Designing a minibinder against a Chloroflexota protein

The target is a pyridoxamine 5'-phosphate oxidase N-terminal domain-containing protein from Chloroflexota: MVQMSQIQVESFFQTPRFAVFGTNSADGPPQLTTVWFLYESGAVYVGIEKRSVKHRNLTRDPRMALCIDGDHPDGRTVVVYGVAEVIESGAPKFDQINWRLVRRYHDSDDEARQYQESMRDVDSVLIKITPNRIVGLDYGAEQA

The starting binder has 63 residues: MAELLSEVYKEAKRLVDEAGAEIDVFDLIQVFYIYVPKDDEETQKKKAKKFIEFIKDEIEAQK

A model of the two together, with the target as the first chain:
């Protein structure tokens, strides 16, 4: 088991994996949901519904965790801890970031645009996470 | 195929809202991969039906 460097973590983020997003319930247990994510310019972005359990939880307590696992037999796992900021759908950066997030989970621009059109009735926000701690472990690597 | 996914979302959201269930439908759509561009229309409809069945089962499980 080896602790991943920042460069190794950033490289790991380039694959469009599913991530588990943890938010704090009022009474527990935490809510865990599987989400798409985008890492760019030192921040992690996740799209969520505005009328959602996650959004209510984050409004009450913006602290969160995000887990990205490489799946067996990859052996890598990354956990991001941070504080959530909401980017509203009318904000200047929303369309650009949301496009890059959606695009990375599709094979082409046309497919990503079709997905966005099909989801046009979803009232969504972006969650920007500035990490305050990242834990990256490679269980498949041996200590030198 | 944009219309099928839009109708699946609206139906799932309606079911969840009517039941007062705590289900984040948007997340589930992302991971169920209902819309896969290379699937034929019949496969896409089968996936949509299974998704709605899953939503109904999850609503029942929350009771």

The binder's first helix lies against target S118 to V122 and reaches E49 and R51. A connecting loop meets target S52 to R56, and the second helix extends toward target F18 and W36. Nothing here is measured: all structures and outcomes are computed predictions. Each mutant is compared with the parent sequence, meaning the best design so far, and substitutions always refer to the binder.

Mutant 1. With I29M, the predicted interaction is undisturbed, and the parent sequence stays. Both side chains rest against target M119 from the second helix, so one medium-sized hydrophobic residue apparently serves as well as the other.

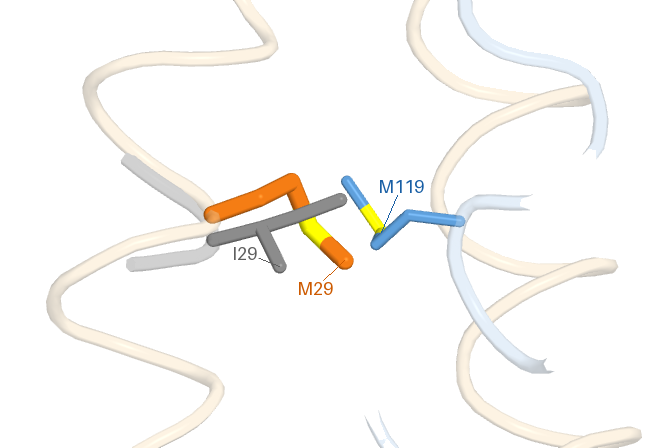
I29M beside target M119, with the old side chain gray, the new one orange and target residues blue. Dashes in these pictures mark polar contacts in a single prediction; the text counts only contacts that most of the models share.

Mutant 2. D27L sends predicted binding downward and is dropped. In the second helix, D27 hydrogen-bonds to target T33 and forms a salt bridge with target K54. Leucine can do neither, which may explain why the mutant cannot be placed reliably on the target.

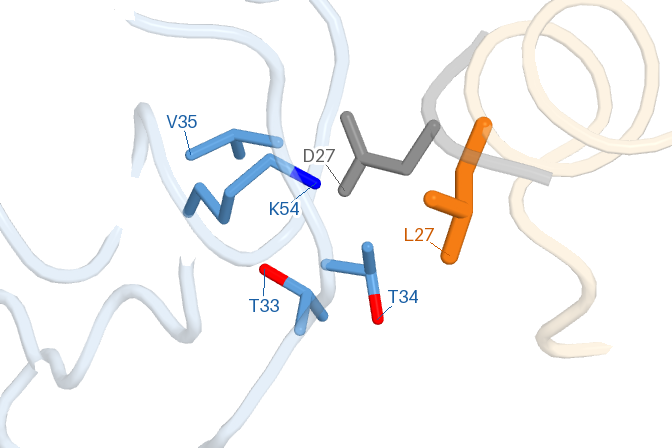
D27L with target T33, T34, V35 and K54.

Mutant 3. Adding K13R should make binding no different, so the lysine stays. In the first helix, arginine preserves the salt bridge to target E49 and trades a hydrogen bond to the backbone of target R51 for packing against that residue. Either long, positive side chain seems adequate.

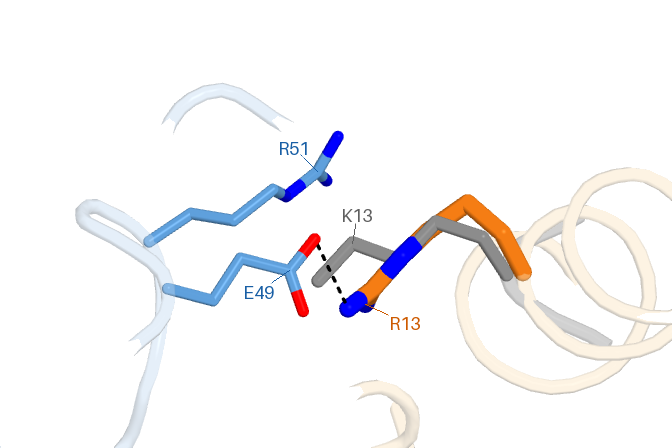
K13R with target E49 and R51.

Mutant 4. The I34Q mutant is predicted to bind far more strongly, and it becomes the parent sequence. I34, in the second helix, has no consistent contact with the target, whereas glutamine lies against target F18 and W36. Neighbouring binder Y33 also gains packing on W36 and a hydrogen bond to target H106. Engaging this aromatic patch probably accounts for the gain.

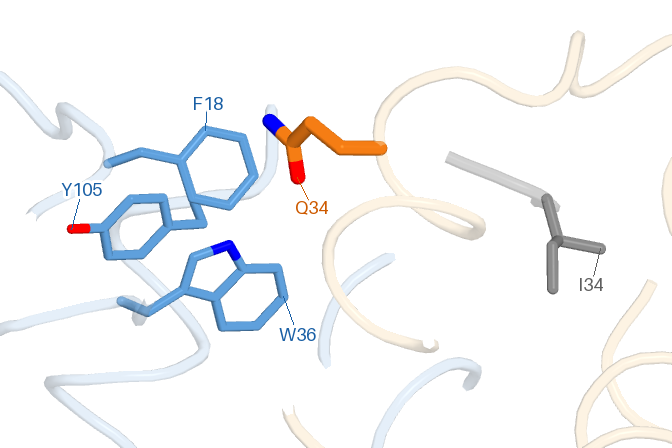
I34Q with target F18, W36 and Y105, the old binder overlaid on the new pose.

Mutant 5. Due to L5H, the modelled interaction is severely undermined, and leucine is retained. From the first helix, L5 nestles against target Y115, S118 and M119, while histidine only grazes S118. A flat, more polar ring seems a poor match for this largely hydrophobic surface.

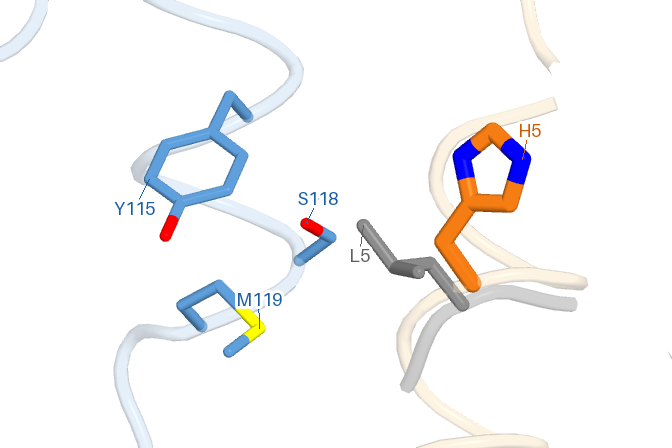
L5H with target Y115, S118 and M119.

Mutant 6. For D17Y, the predicted direction is steeply downward, so it is discarded. The first-helix aspartate forms a salt bridge with target R51. Tyrosine lies against that arginine but offers no negative charge, suggesting that packing cannot replace the ion pair.

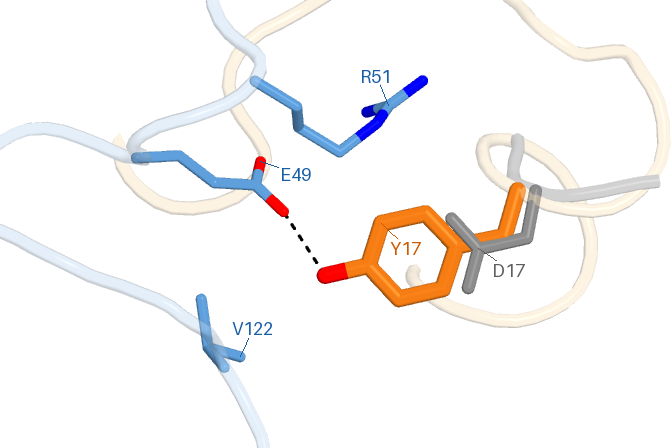
D17Y with target E49, R51 and V122, the old binder overlaid on the new pose.

Mutant 7. Introducing D27W should make binding weaker, and the parent sequence stands. Tryptophan contacts target T33 and T34 and hydrogen-bonds to T34, but gives up aspartate's bonds to target T33 and K54. Leucine also lacks these, so the carboxylate is likely what matters.

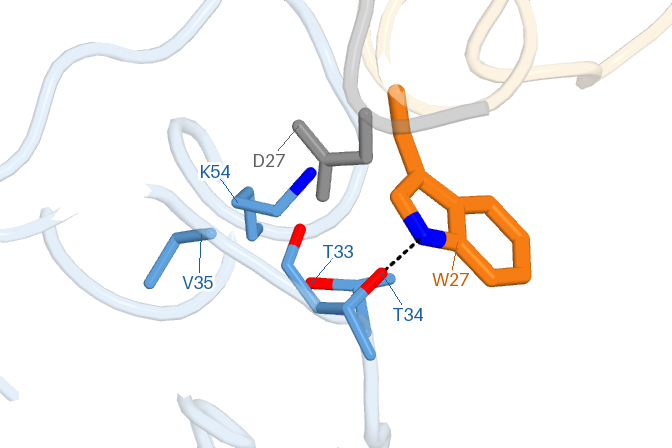
D27W with target T33, T34, V35 and K54.

Mutant 8. The K13N mutant is expected to bind far less strongly than the parent sequence and is set aside. Short, neutral asparagine touches target R51 but loses both the hydrogen bond to its backbone and the salt bridge to target E49. Arginine keeps that bridge at no predicted cost, which points to the charge pair as the important feature.

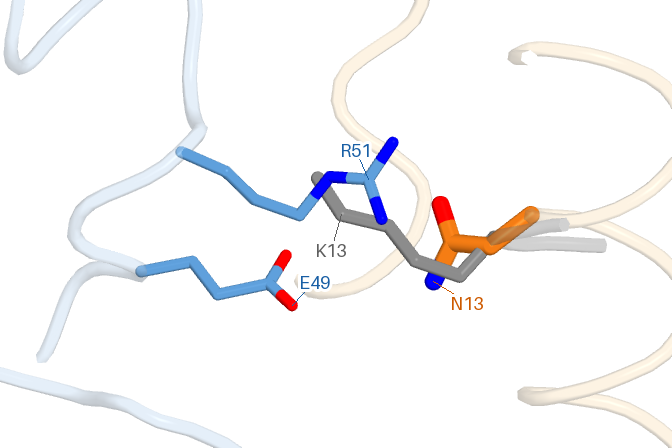
K13N with target E49 and R51.

Mutant 9. With D24Q, the predicted interaction is badly undermined, so aspartate stays. From the loop, D24 hydrogen-bonds to target Q31 and the backbone of target V53 and K54, packs against S52 and V53, and forms a salt bridge with K54. The mutant has no trustworthy bound structure. Glutamine is longer and uncharged, and either difference could disrupt this network.

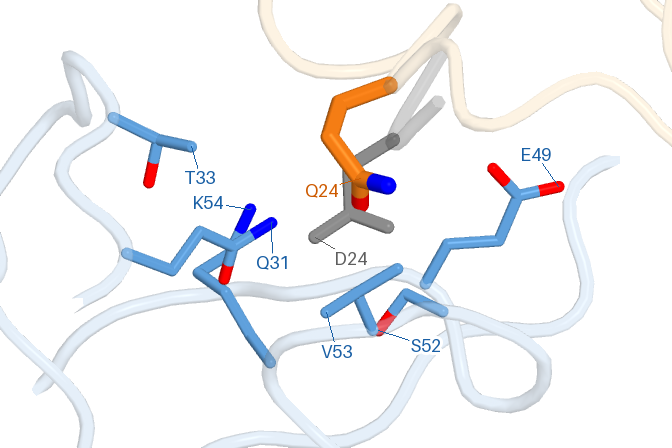
D24Q with target Q31, T33, E49, S52, V53 and K54.

Mutant 10. Y33K moves predicted binding neither up nor down and is not carried forward. The second-helix tyrosine lies against target W36, H106 and Y115 and hydrogen-bonds to H106. Lysine loses W36, keeps the rest and adds a hydrogen bond to the backbone of target Y105. An aromatic ring appears optional here.

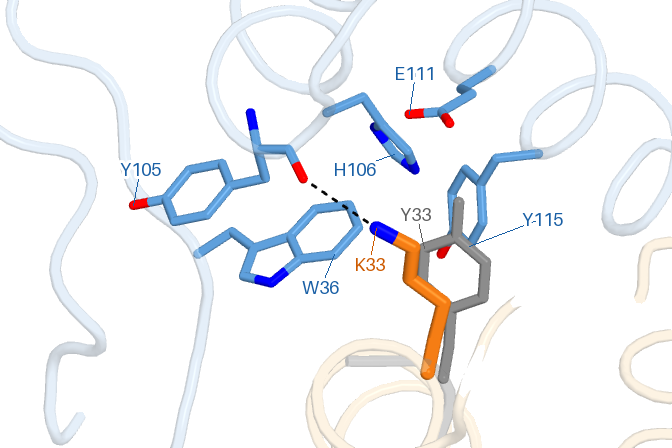
Y33K with target W36, Y105, H106, E111 and Y115.

Mutant 11. Adding Q34L should leave binding about the same, and glutamine remains. Leucine meets the same target rings, F18 and W36, so the earlier gain probably does not depend on glutamine's amide. Shape may matter more: unlike isoleucine, neither residue branches at the side-chain carbon nearest the backbone.

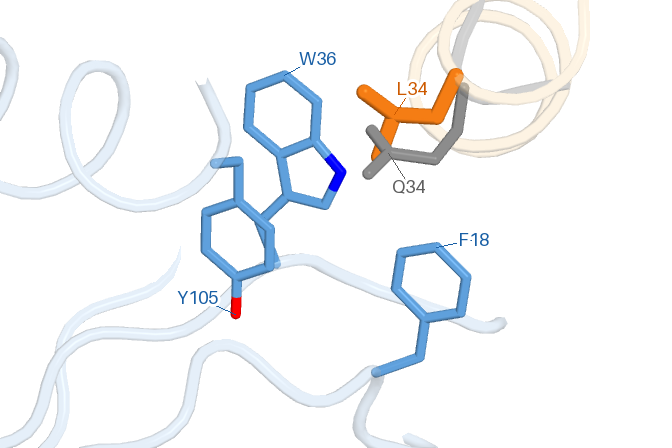
Q34L with target F18, W36 and Y105.

Mutant 12. The Y33I mutant is predicted to bind about as strongly as the parent sequence, which is kept. Isoleucine gives up tyrosine's contacts with target H106 but still meets target W36 and Y115. The hydrogen bond thus looks dispensable, and packing on Y115 is common to all three residues tried.

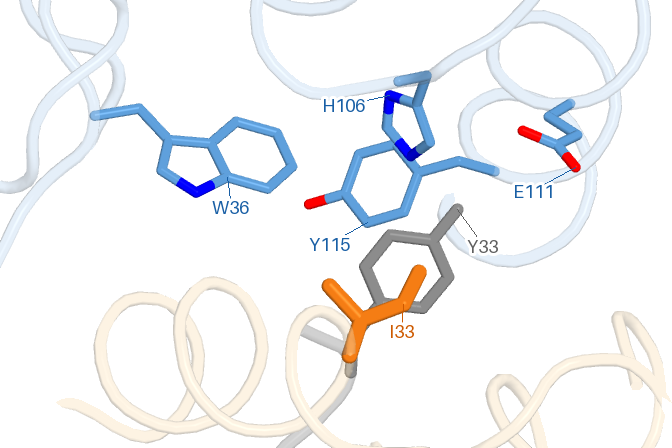
Y33I with target W36, H106, E111 and Y115.

Mutant 13. Due to D24W, the modelled interaction is greatly weakened, and the substitution is dropped. No dependable binding arrangement emerges. A bulky, neutral indole presumably cannot reproduce aspartate's close polar contacts with target Q31, V53 and K54.

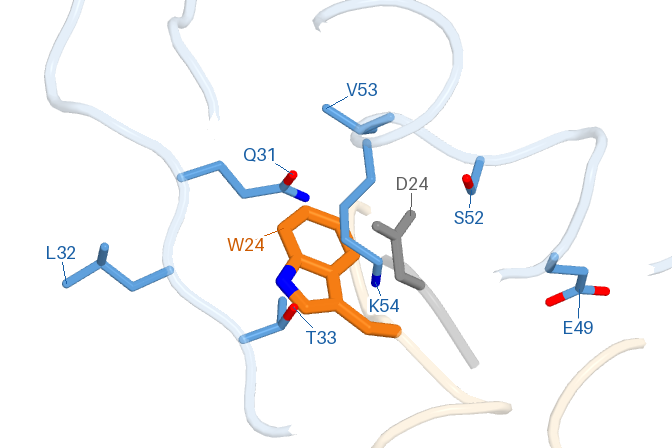
D24W with target Q31, L32, T33, E49, S52, V53 and K54.

Mutant 14. For V31L, predicted binding goes down, so valine stays. In the second helix, leucine keeps valine's contact with target F18 and adds target T34. Farther away, binder A2 and L5 lose some packing. The larger side chain may shift the binder, but the local contacts do not explain the decline.

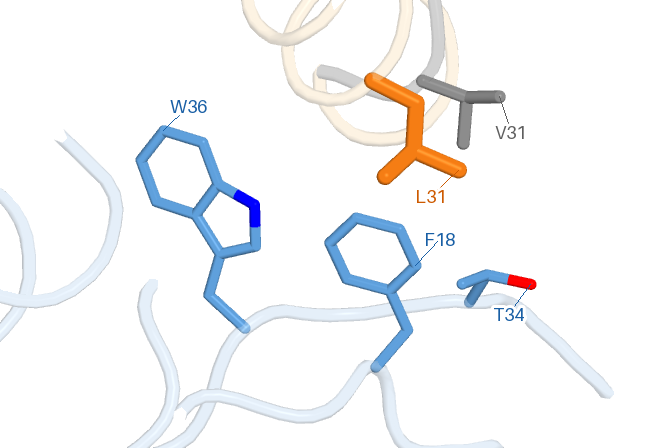
V31L with target F18, T34 and W36.

Mutant 15. Introducing D24F should make binding much weaker, and it is not adopted. Again the binder cannot be positioned with confidence. Phenylalanine has no polar side-chain atoms to offer target Q31 or K54. Like glutamine and tryptophan, it is larger than aspartate and uncharged, so size and charge cannot be separated as causes.

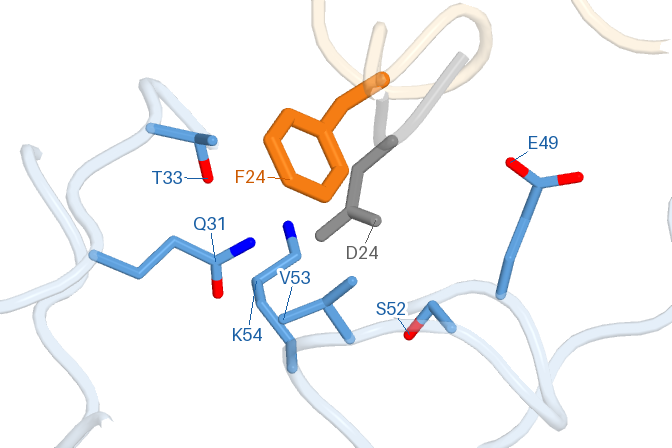
D24F with target Q31, T33, E49, S52, V53 and K54.

Mutant 16. The A2I mutant is predicted to bind more strongly, and it becomes the parent sequence. At the start of the first helix, alanine touches only target S118, while isoleucine also reaches target Q114 and E117. The added bulk probably covers the nonpolar stems of these polar side chains.

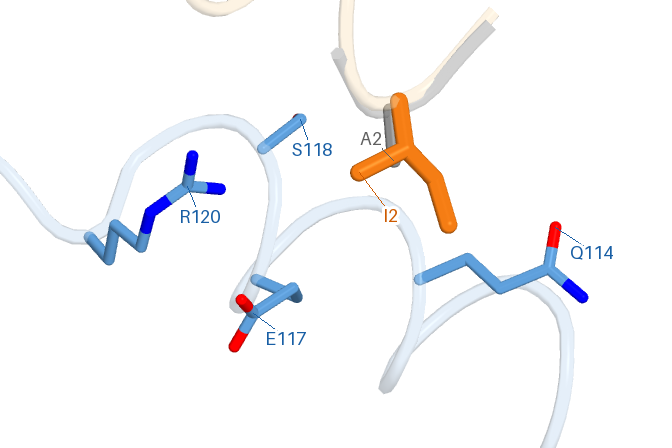
A2I with target Q114, E117, S118 and R120.

The best design carries I34Q and A2I and is predicted to bind far better than the starting binder: MIELLSEVYKEAKRLVDEAGAEIDVFDLIQVFYQYVPKDDEETQKKKAKKFIEFIKDEIEAQK

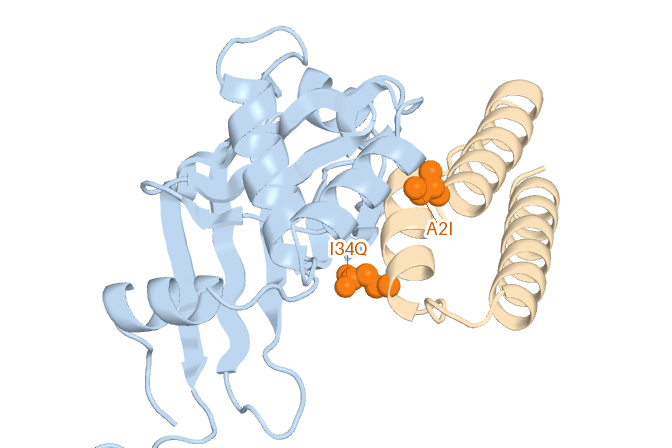
The final complex, with the target pale blue, the binder pale orange and the changed side chains as orange spheres.

Against this target, the predictions favor a polar centre flanked by good packing. At the centre, they favor binder D24 for target Q31 and the V53–K54 backbone, and binder D27 for target T33, with both aspartates pairing with K54. They also favor a long, positive residue at binder position 13 for target E49 and a negative one at 17 for target R51. Binder F26 packs against target G47 to E49, M119 and V122, but its importance is untested.

On one flank, the predictions favor glutamine or leucine at binder position 34, against target F18 and W36, and valine over leucine at 31. On the other, they favor leucine at 5 for target Y115, S118 and M119, and isoleucine over alanine at 2. Binder position 29 accepts isoleucine or methionine, and 33 accepts tyrosine, lysine or isoleucine. The changes to avoid, judging by the predictions, are histidine at 5 and neutral replacements at 13, 17, 24 or 27, even when these offer new packing.